# Substitutions in an antibody Fv against a DUF892 family protein

The target is a DUF892 family protein from an Acidobacteriota bacterium.

Target sequence: MLCGEKTRLLDAYTAAVESHAEMAGMLSKTTENSTAFKEALTNAELARLNAERARLALDHHTETHGC

Starting Fv, numbered sequentially along each chain: VH: EVQLVESGGGLVQPGGSLRLSCAASGFTLSDYSMHWVRQAPGKGLEWIGEILPEFDFTNVHEKFKDRFTISVDKAKNSAYLQMNSLRAEDTAVYYCTREQYVTPGSDDRNVWGQGTLVTVSS VL: DIQLTQSPSSLSASVGDRVTITCRASESLSSRGVDLLQWYQQKPGKAPKLLIYAADILESGVPSRFSGSGSGTDFTLTISSLQPEDFATYYCQQGKDPKTFGQGTKLEIK

Co-folded model of the target and the binder:
Amino acid sequence: MLCGEKTRLLDAYTAAVESHAEMAGMLSKTTENSTAFKEALTNAELARLNAERARLALDHHTETHGC
Amino acid sequence: EVQLVESGGGLVQPGGSLRLSCAASGFTLSDYSMHWVRQAPGKGLEWIGEILPEFDFTNVHEKFKDRFTISVDKAKNSAYLQMNSLRAEDTAVYYCTREQYVTPGSDDRNVWGQGTLVTVSS
Amino acid sequence: DIQLTQSPSSLSASVGDRVTITCRASESLSSRGVDLLQWYQQKPGKAPKLLIYAADILESGVPSRFSGSGSGTDFTLTISSLQPEDFATYYCQQGKDPKTFGQGTKLEIK
């Protein structure tokens, strides 16, 4: 079921991007160079890397299944 | 309680195959990044690969890619490591571990199972 | 693969001592201002336990006597006052792709 699986992967990618945006948004609530700032920066980067994995998986599915 | 339990280890001859299981409880395994790591007797830790089931993303280290496969069975809330063409140097304790990159500060970011021993010997 | 070299490979120390362990990476572990370097503790017969992530952030529930420092390629784990339960092997681990571990540092009671 090609289109159903692509829809699921797109939803997963969208959720990952939203998570990254949420984590990045937390930076504005911290004092620069504080411990809380470092934690927020770390969480944002980890969320970005997670979204990149989701994007690679979506791209791979699109290329191999013609969706 | 969040828990990972590996099983399926044992004695196998060179050239043989073995499937390790990693049963998750206390969380939905497919919502996380799952990894396999091994440790030969008296040696350090070696990363084997990862699976992110929600993204259908699997990444196995090039060293193992042609012999080892990582998979998930969502219905059993379990991850698997399929090992083929086993060699003596594959003798190790095999761990599964859960990683969470965007965890609230009060939760375990990294959870490990107890390990299962694989011995490859004649 | 990024190689991680720990120093020393082993050391003996007494309860109450301050201990430092270093980890040097063959290339930068920085990712958009975040160093992808973790520290693990492992006791015999047990799975590793995460102590520090992103070079200097203490994992929840880990005693404050543990701290991490460094950036880029050079990192340090410090235990400010050793306790009996701290005698273990310590590993650094880098989170780029593929993930790799240092060779370990065994901390023994003197």
């Amino acid at each position: 079921m090609l289109c159903g699986e692509k829809t699921r992967l797109l939803d997963a990618y969208t959720a990952a991007v939203e998570s990254h945006a949420e984590m990045a948004g937390m930076l504005s609530k911290t004092t620069e160079n504080s411990t809380a700032f470092k934690e927020a920066l770390t969480n944002a980067e980890l969320a970005r890397l997670n979204a990149e994995r989701a994007r690679l998986a979506l791209d791979h599915h699109t290329e191999t299944h013609g969706c | 309680e969040v828990q990972l339990v590996e099983s399926g280890g044992g004695l196998v001859q060179p050239g043989g195959s073995l499937r390790l299981s990693c049963a998750a409880s206390g969380f939905t395994l497919s919502d996380y990044s799952m990894h396999w790591v091994r440790q030969a007797p008296g040696k350090g830790l070696e990363w084997i690969g990862e699976i992110l089931p929600e993204f259908d993303f699997t990444n196995v280290h090039e060293k193992f890619k042609d012999r080892f496969t990582i998979s998930v069975d969502k219905a059993k809330n379990s991850a698997y490591l399929q090992m083929n063409s086993l060699r003596a140097e594959d003798t190790a304790v095999y761990y599964c571990t859960r990683e969470q990159y965007v965890t609230p500060g009060s939760d375990d970011r990294n959870v490990w199972g107890q390990g299962t021993l694989v011995t490859v010997s004649s | 693969d990024i190689q991680l070299t720990q120093s020393p490979s082993s050391l003996s120390a007494s309860v109450g001592d301050r201990v430092t362990i270093t980890c040097r990476a063959s290339e930068s572990l920085s990712s958009r201002g975040v160093d992808l370097l973790q520290w693990y503790q492992q006791k015999p017969g047990k799975a590793p336990k995460l102590l520090i992530y992103a070079a200097d952030i203490l994992e929840s529930g880990v005693p404050s006597r543990f701290s991490g420092s460094g950036s880029g390629t050079d990192f340090t784990l410090t235990i400010s006052s050793l306790q009996p339960e701290d005698f273990a092997t310590y590993y650094c681990q880098q989170g780029k792709d593929p993930k790799t571990f240092g060779q370990g540092t065994k901390l023994e009671i003197k």

All structures and outcomes here are computed predictions, untested by experiment.

## VH V102P

VH V102, in CDR-H3, grazes target S19, M23, N43 and L46. With proline in its place, predicted affinity is essentially unchanged, and the starting design is kept. The ring rests against target N43, L46 and A47, but this closer fit brings no evident advantage.

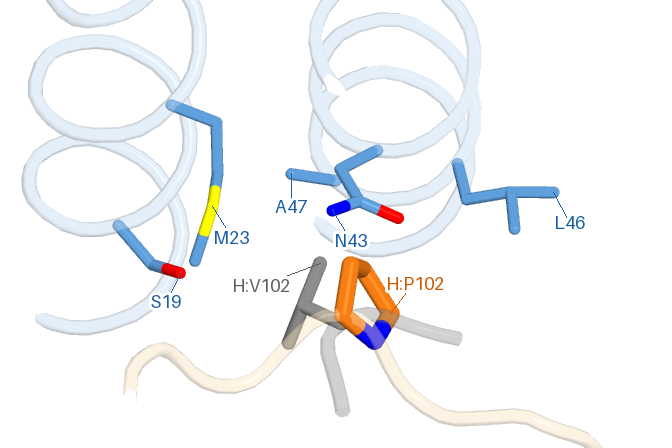
VH V102P, with the old side chain in gray, the new one in orange, and target S19, M23, N43, L46 and A47 in blue. Dashes in these pictures mark polar contacts in a single prediction; only those that persist from model to model count as bonds in the text.

## VH V102I

The same lightly engaged valine now becomes isoleucine, which is one carbon larger. This mutant ranks level with the starting design, so valine stays. Isoleucine lies against target L46 and A47, suggesting, as proline does, that a little more hydrophobic contact here is tolerated without being useful.

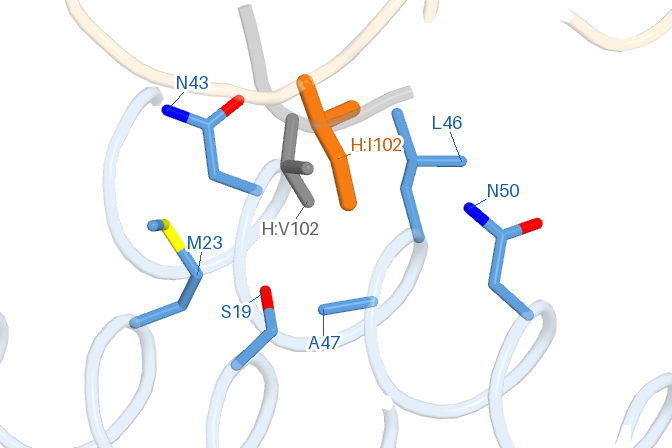
VH V102I beside target S19, M23, N43, L46, A47 and N50.

## VH F55N

VH F55, in CDR-H2, spreads its ring across target A12, A16, N50, R53 and A54. Substituting asparagine is predicted to diminish binding. Of those contacts, only the one with A54 survives. The three target alanines offer a shallow nonpolar surface, which a broad aromatic ring probably covers better than a small polar amide can.

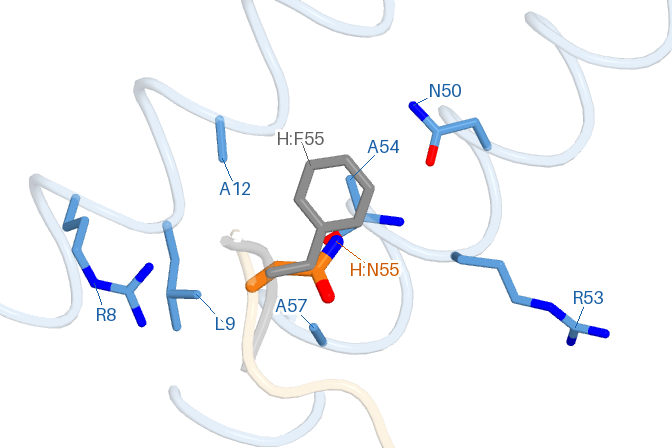
VH F55N among target residues including A12, N50, R53 and A54.

## VH R109L

Leucine replaces VH R109, a CDR-H3 residue that hydrogen-bonds to target N43. Predicted affinity falls relative to the starting design. The leucine finds no lasting contact with the target, likely because its side chain has neither the reach of arginine nor any hydrogen-bond donor.

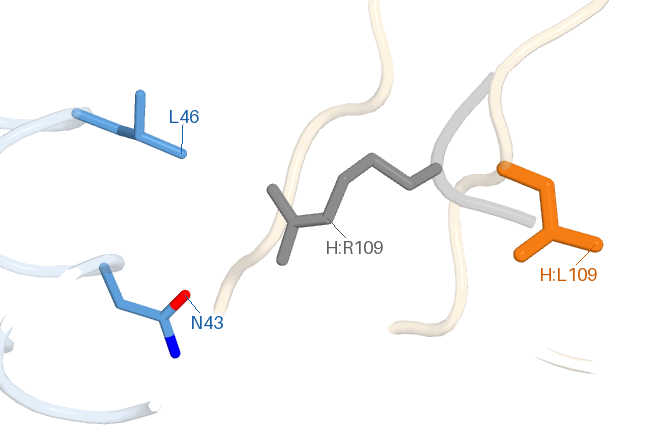
VH R109L with target N43 and L46.

## VH L52Y

VH L52, in CDR-H2, leans against target R53 and is here exchanged for tyrosine. The mutant is inferior to the starting design by the score. The Fv is modelled in a different pose, with the tyrosine against target L41. A plausible reading is that the original arrangement has no room for a large ring beside R53.

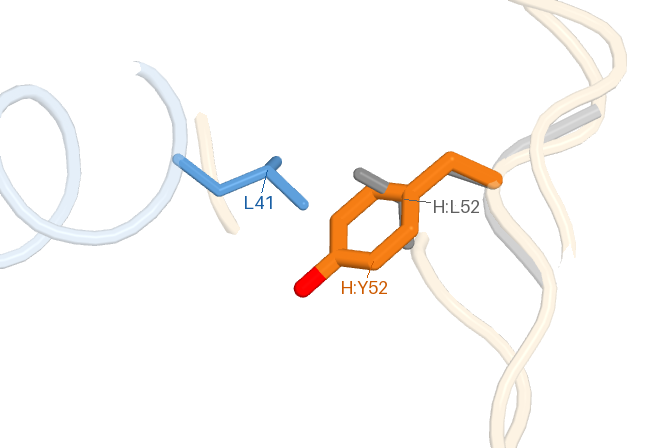
VH L52Y near target L41, with the old binder superimposed on the new pose.

## VH L52V

Valine is the next replacement for the leucine that touches target R53. Predicted affinity rises, and this mutant becomes the best design so far. Valine only brushes R53, so direct contact does not explain the gain. Taken with the tyrosine result, it suggests that less bulk here lets neighboring residues settle around the target arginine. VH L52V is carried forward.

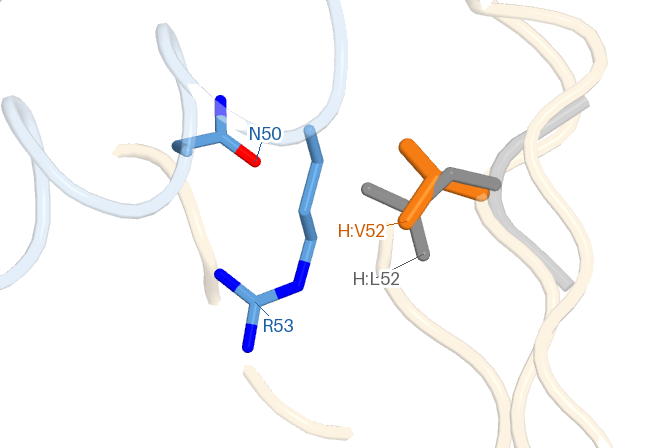
VH L52V beside target N50 and R53.

## VH E54I

VH E54, in CDR-H2, makes a backbone hydrogen bond to target R8. Changing it to isoleucine gives a mutant that ranks alongside the best design so far and is not adopted. The hydrogen bond persists, as it does not depend on the glutamate side chain. Nearby, VH D56 loses a salt bridge to target R8 and a contact with target L9, at no apparent net cost.

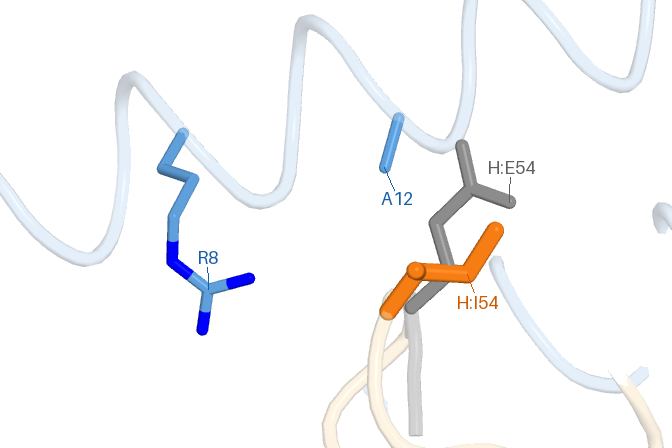
VH E54I with target R8 and A12.

## VH P53G

VH P53, also in CDR-H2, has no stable contact with the target. Substituting glycine is predicted to boost binding, and the best design so far now carries both VH L52V and P53G. Glycine itself only skims target R8, but VH S33 gains a hydrogen bond to target R53. Proline restricts the backbone while glycine frees it, so the benefit may come from a small adjustment of the loops.

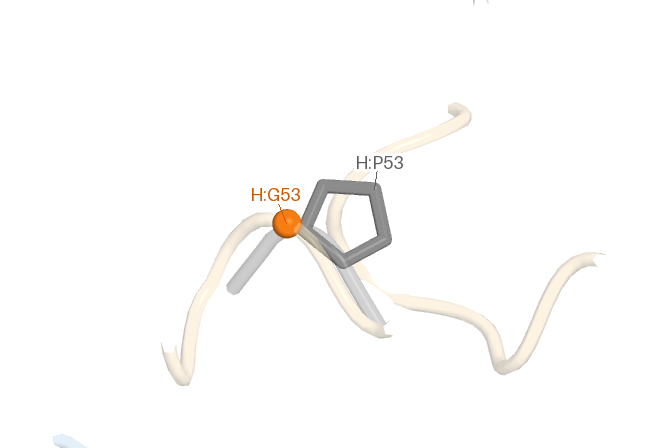
VH P53G, with no target residue near enough to be drawn.

## VH D107S

Serine takes the place of VH D107, a CDR-H3 residue without a consistent partner on the target. Predicted affinity holds about steady, and aspartate is retained. Serine finds no partner either, so the charge here seems unimportant. Contacts of VH Y101 with target N50 and of VL I57 with target K38 disappear without a clear penalty.

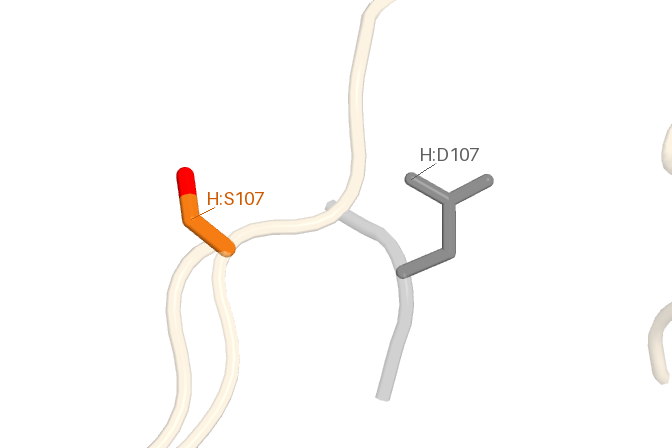
VH D107S, with the old binder overlaid on the new pose and no target residue within drawing range.

## VL A55G

VL A55 lies in CDR-L2 and does not steadily touch the target. Its glycine mutant is comparable by the score to the best design so far and is set aside. Glycine also stays out of contact. Elsewhere, VH R109 recovers a hydrogen bond to target N43 that the best design so far lacks. Meanwhile VH S33 loses its bond to target R53, VH F55 leaves target A16, and VL I57 leaves target T42. These shifts may roughly cancel.

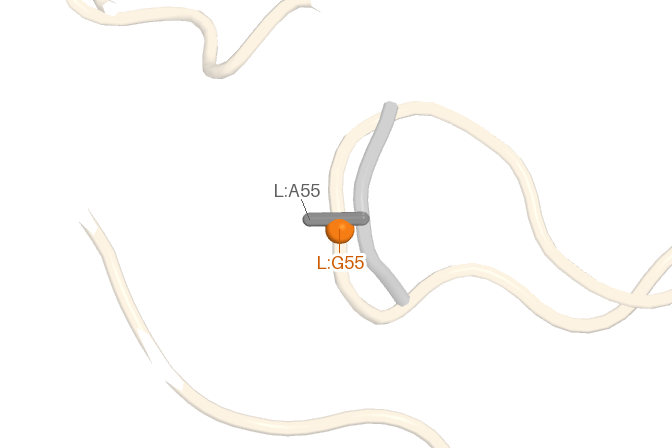
VL A55G, with no target residue close enough to show.

## VH S33F

VH S33, the CDR-H1 serine that hydrogen-bonds to target R53, becomes phenylalanine. Predicted affinity falls sharply. The ring contacts target N50 and R53 but cannot replace the hydrogen bond. VH F55 loses contact with target A16 and R53, and VH D56 with target L9, although VH R109 regains its bond to target N43. The added bulk probably dislodges CDR-H2 from its patch.

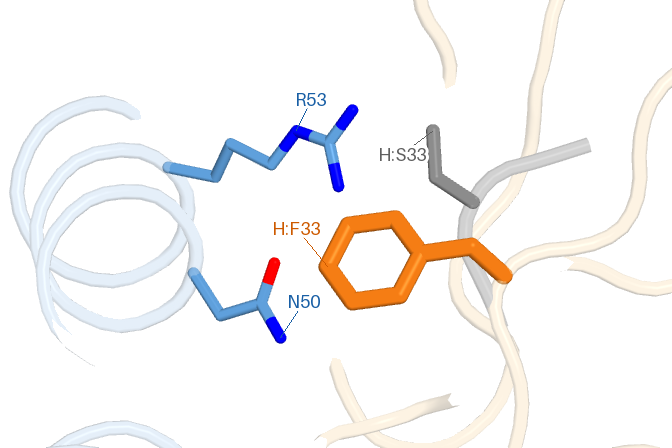
VH S33F beside target N50 and R53.

## VL S31N

VL S31, in CDR-L1, sits against target E45 and hydrogen-bonds to it. With asparagine there, the mutant ranks lower than the best design so far. The modelled pose changes, and the new side chain meets target L46 instead. Asparagine can also donate hydrogen bonds, so the short reach and geometry of serine seem to matter beyond polarity alone.

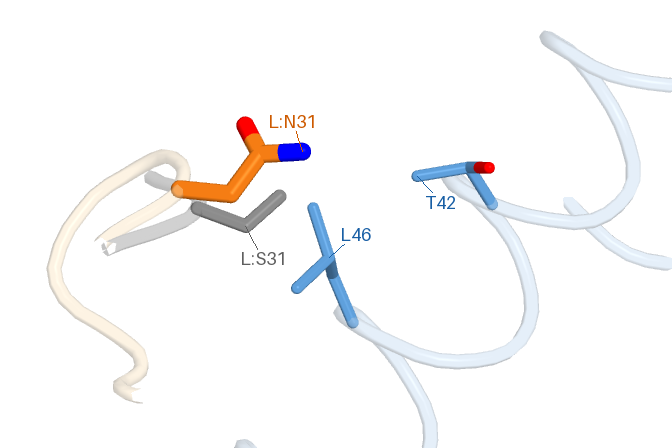
VL S31N near target T42 and L46, with the old binder aligned to the new pose.

## VH S33W

Tryptophan now replaces VH S33, removing the hydroxyl from a partner of target R53. This mutant is far inferior by the score. The indole lies against R53, while three other contacts vanish: VH F55 with target A16, VH D56 with target L9, and VH Y101 with target N50. Both aromatic substitutions disturb the same CDR-H2 neighbors, which points to a site too tight for a ring.

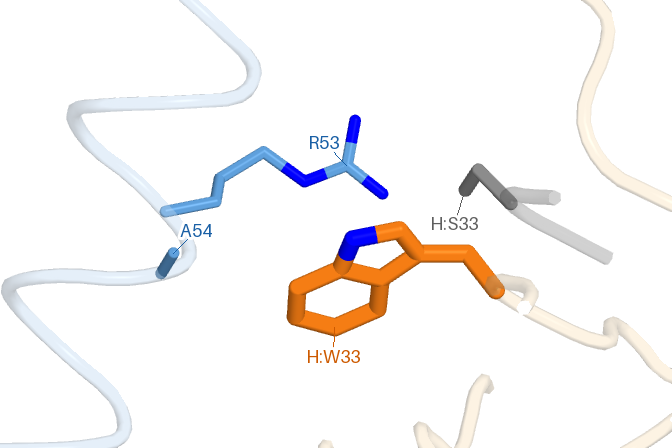
VH S33W with target R53 and A54.

## VL S31Y

VL S31, the hydrogen-bond partner of target E45, is changed to tyrosine. The substitution is predicted to diminish binding greatly. Tyrosine touches target E45 and R48 and hydrogen-bonds to R48, and VL Y53 gains a bond to target E39. However, the bond to E45 is gone, as are the links from VH S33, F55 and D56 to target R53, A16 and L9, respectively. As with asparagine, a larger residue probably shifts the Fv, and new local contacts fail to compensate.

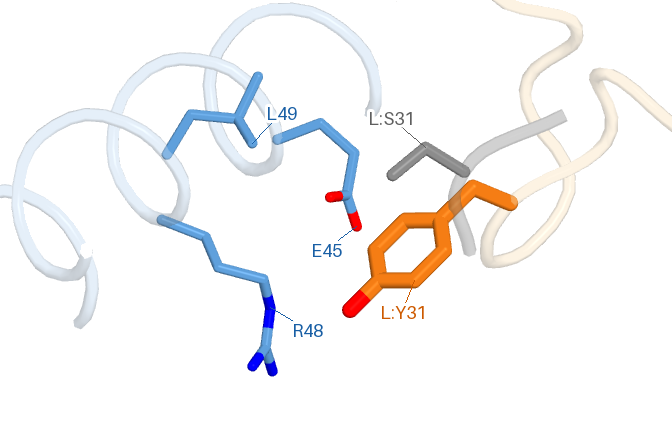
VL S31Y among target E45, R48 and L49.

## VL R32N

VL R32, in CDR-L1, lies along target E45 and R48, which brings two positive charges close together. Substituting asparagine leaves predicted affinity much the same, so arginine stays. Asparagine keeps contact with E45, adds a hydrogen bond to it and removes the like-charge pairing. Losing the contact with R48 may offset those benefits.

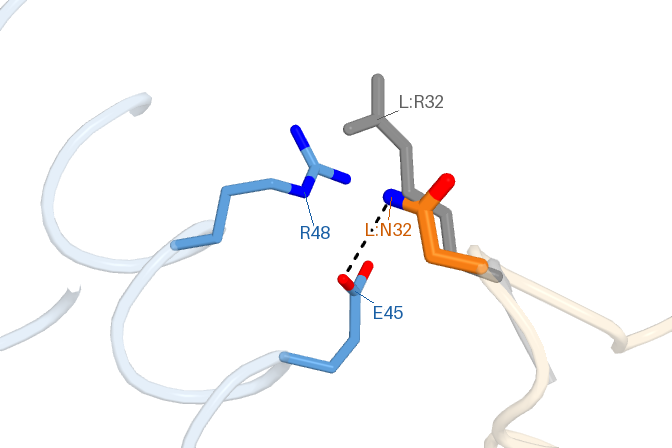
VL R32N beside target E45 and R48.

## The final design

The best design overall carries VH L52V and VH P53G. It ranks higher than the starting design, and its interface is predicted with confidence.

Final sequence: VH: EVQLVESGGGLVQPGGSLRLSCAASGFTLSDYSMHWVRQAPGKGLEWIGEIVGEFDFTNVHEKFKDRFTISVDKAKNSAYLQMNSLRAEDTAVYYCTREQYVTPGSDDRNVWGQGTLVTVSS VL: DIQLTQSPSSLSASVGDRVTITCRASESLSSRGVDLLQWYQQKPGKAPKLLIYAADILESGVPSRFSGSGSGTDFTLTISSLQPEDFATYYCQQGKDPKTFGQGTKLEIK

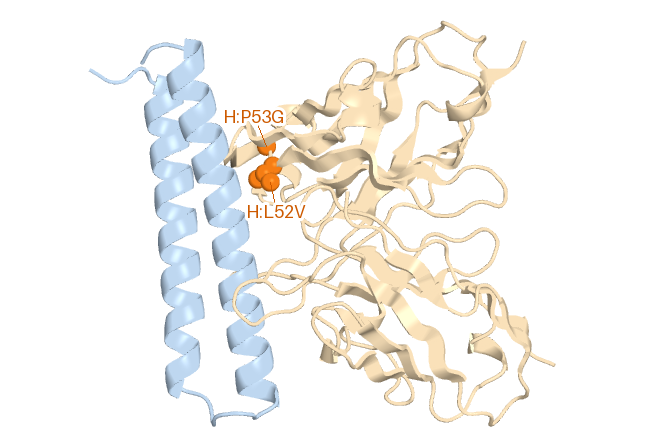
The final complex, with the target in pale blue, the binder in pale orange, and VH L52V and P53G as orange spheres.

## What this target wants from a binder

The predictions favor a binder that surrounds target R53, with salt bridges from acidic VH E50 and E99, a hydrogen bond from VH S33, and the aromatic rings of VH F55 and F57 alongside. VH F55 also covers target A12, A16 and A54, where a small polar replacement fares worse. Both gains come from residues that scarcely contact the target: a compact valine at VH 52 and a flexible glycine at VH 53.

On the VL side, the models favor a small serine at position 31 to hydrogen-bond with target E45. VL V34, Y53, A54 and I57 supply largely nonpolar contacts around target T42, and VL D56 pairs with target K38, though none of these is tested by substitution. The substitutions tried at VH 54, 102 and 107 and at VL 32 and 55 make little predicted difference.

Above all, the predictions argue against aromatic bulk at VH 33, VH 52 and VL 31. They also disfavor asparagine at VL 31 and leucine at VH 109, although the final model lacks the VH R109 bond to target N43. Added contacts at one position are best judged by what they do to the rest of the interface.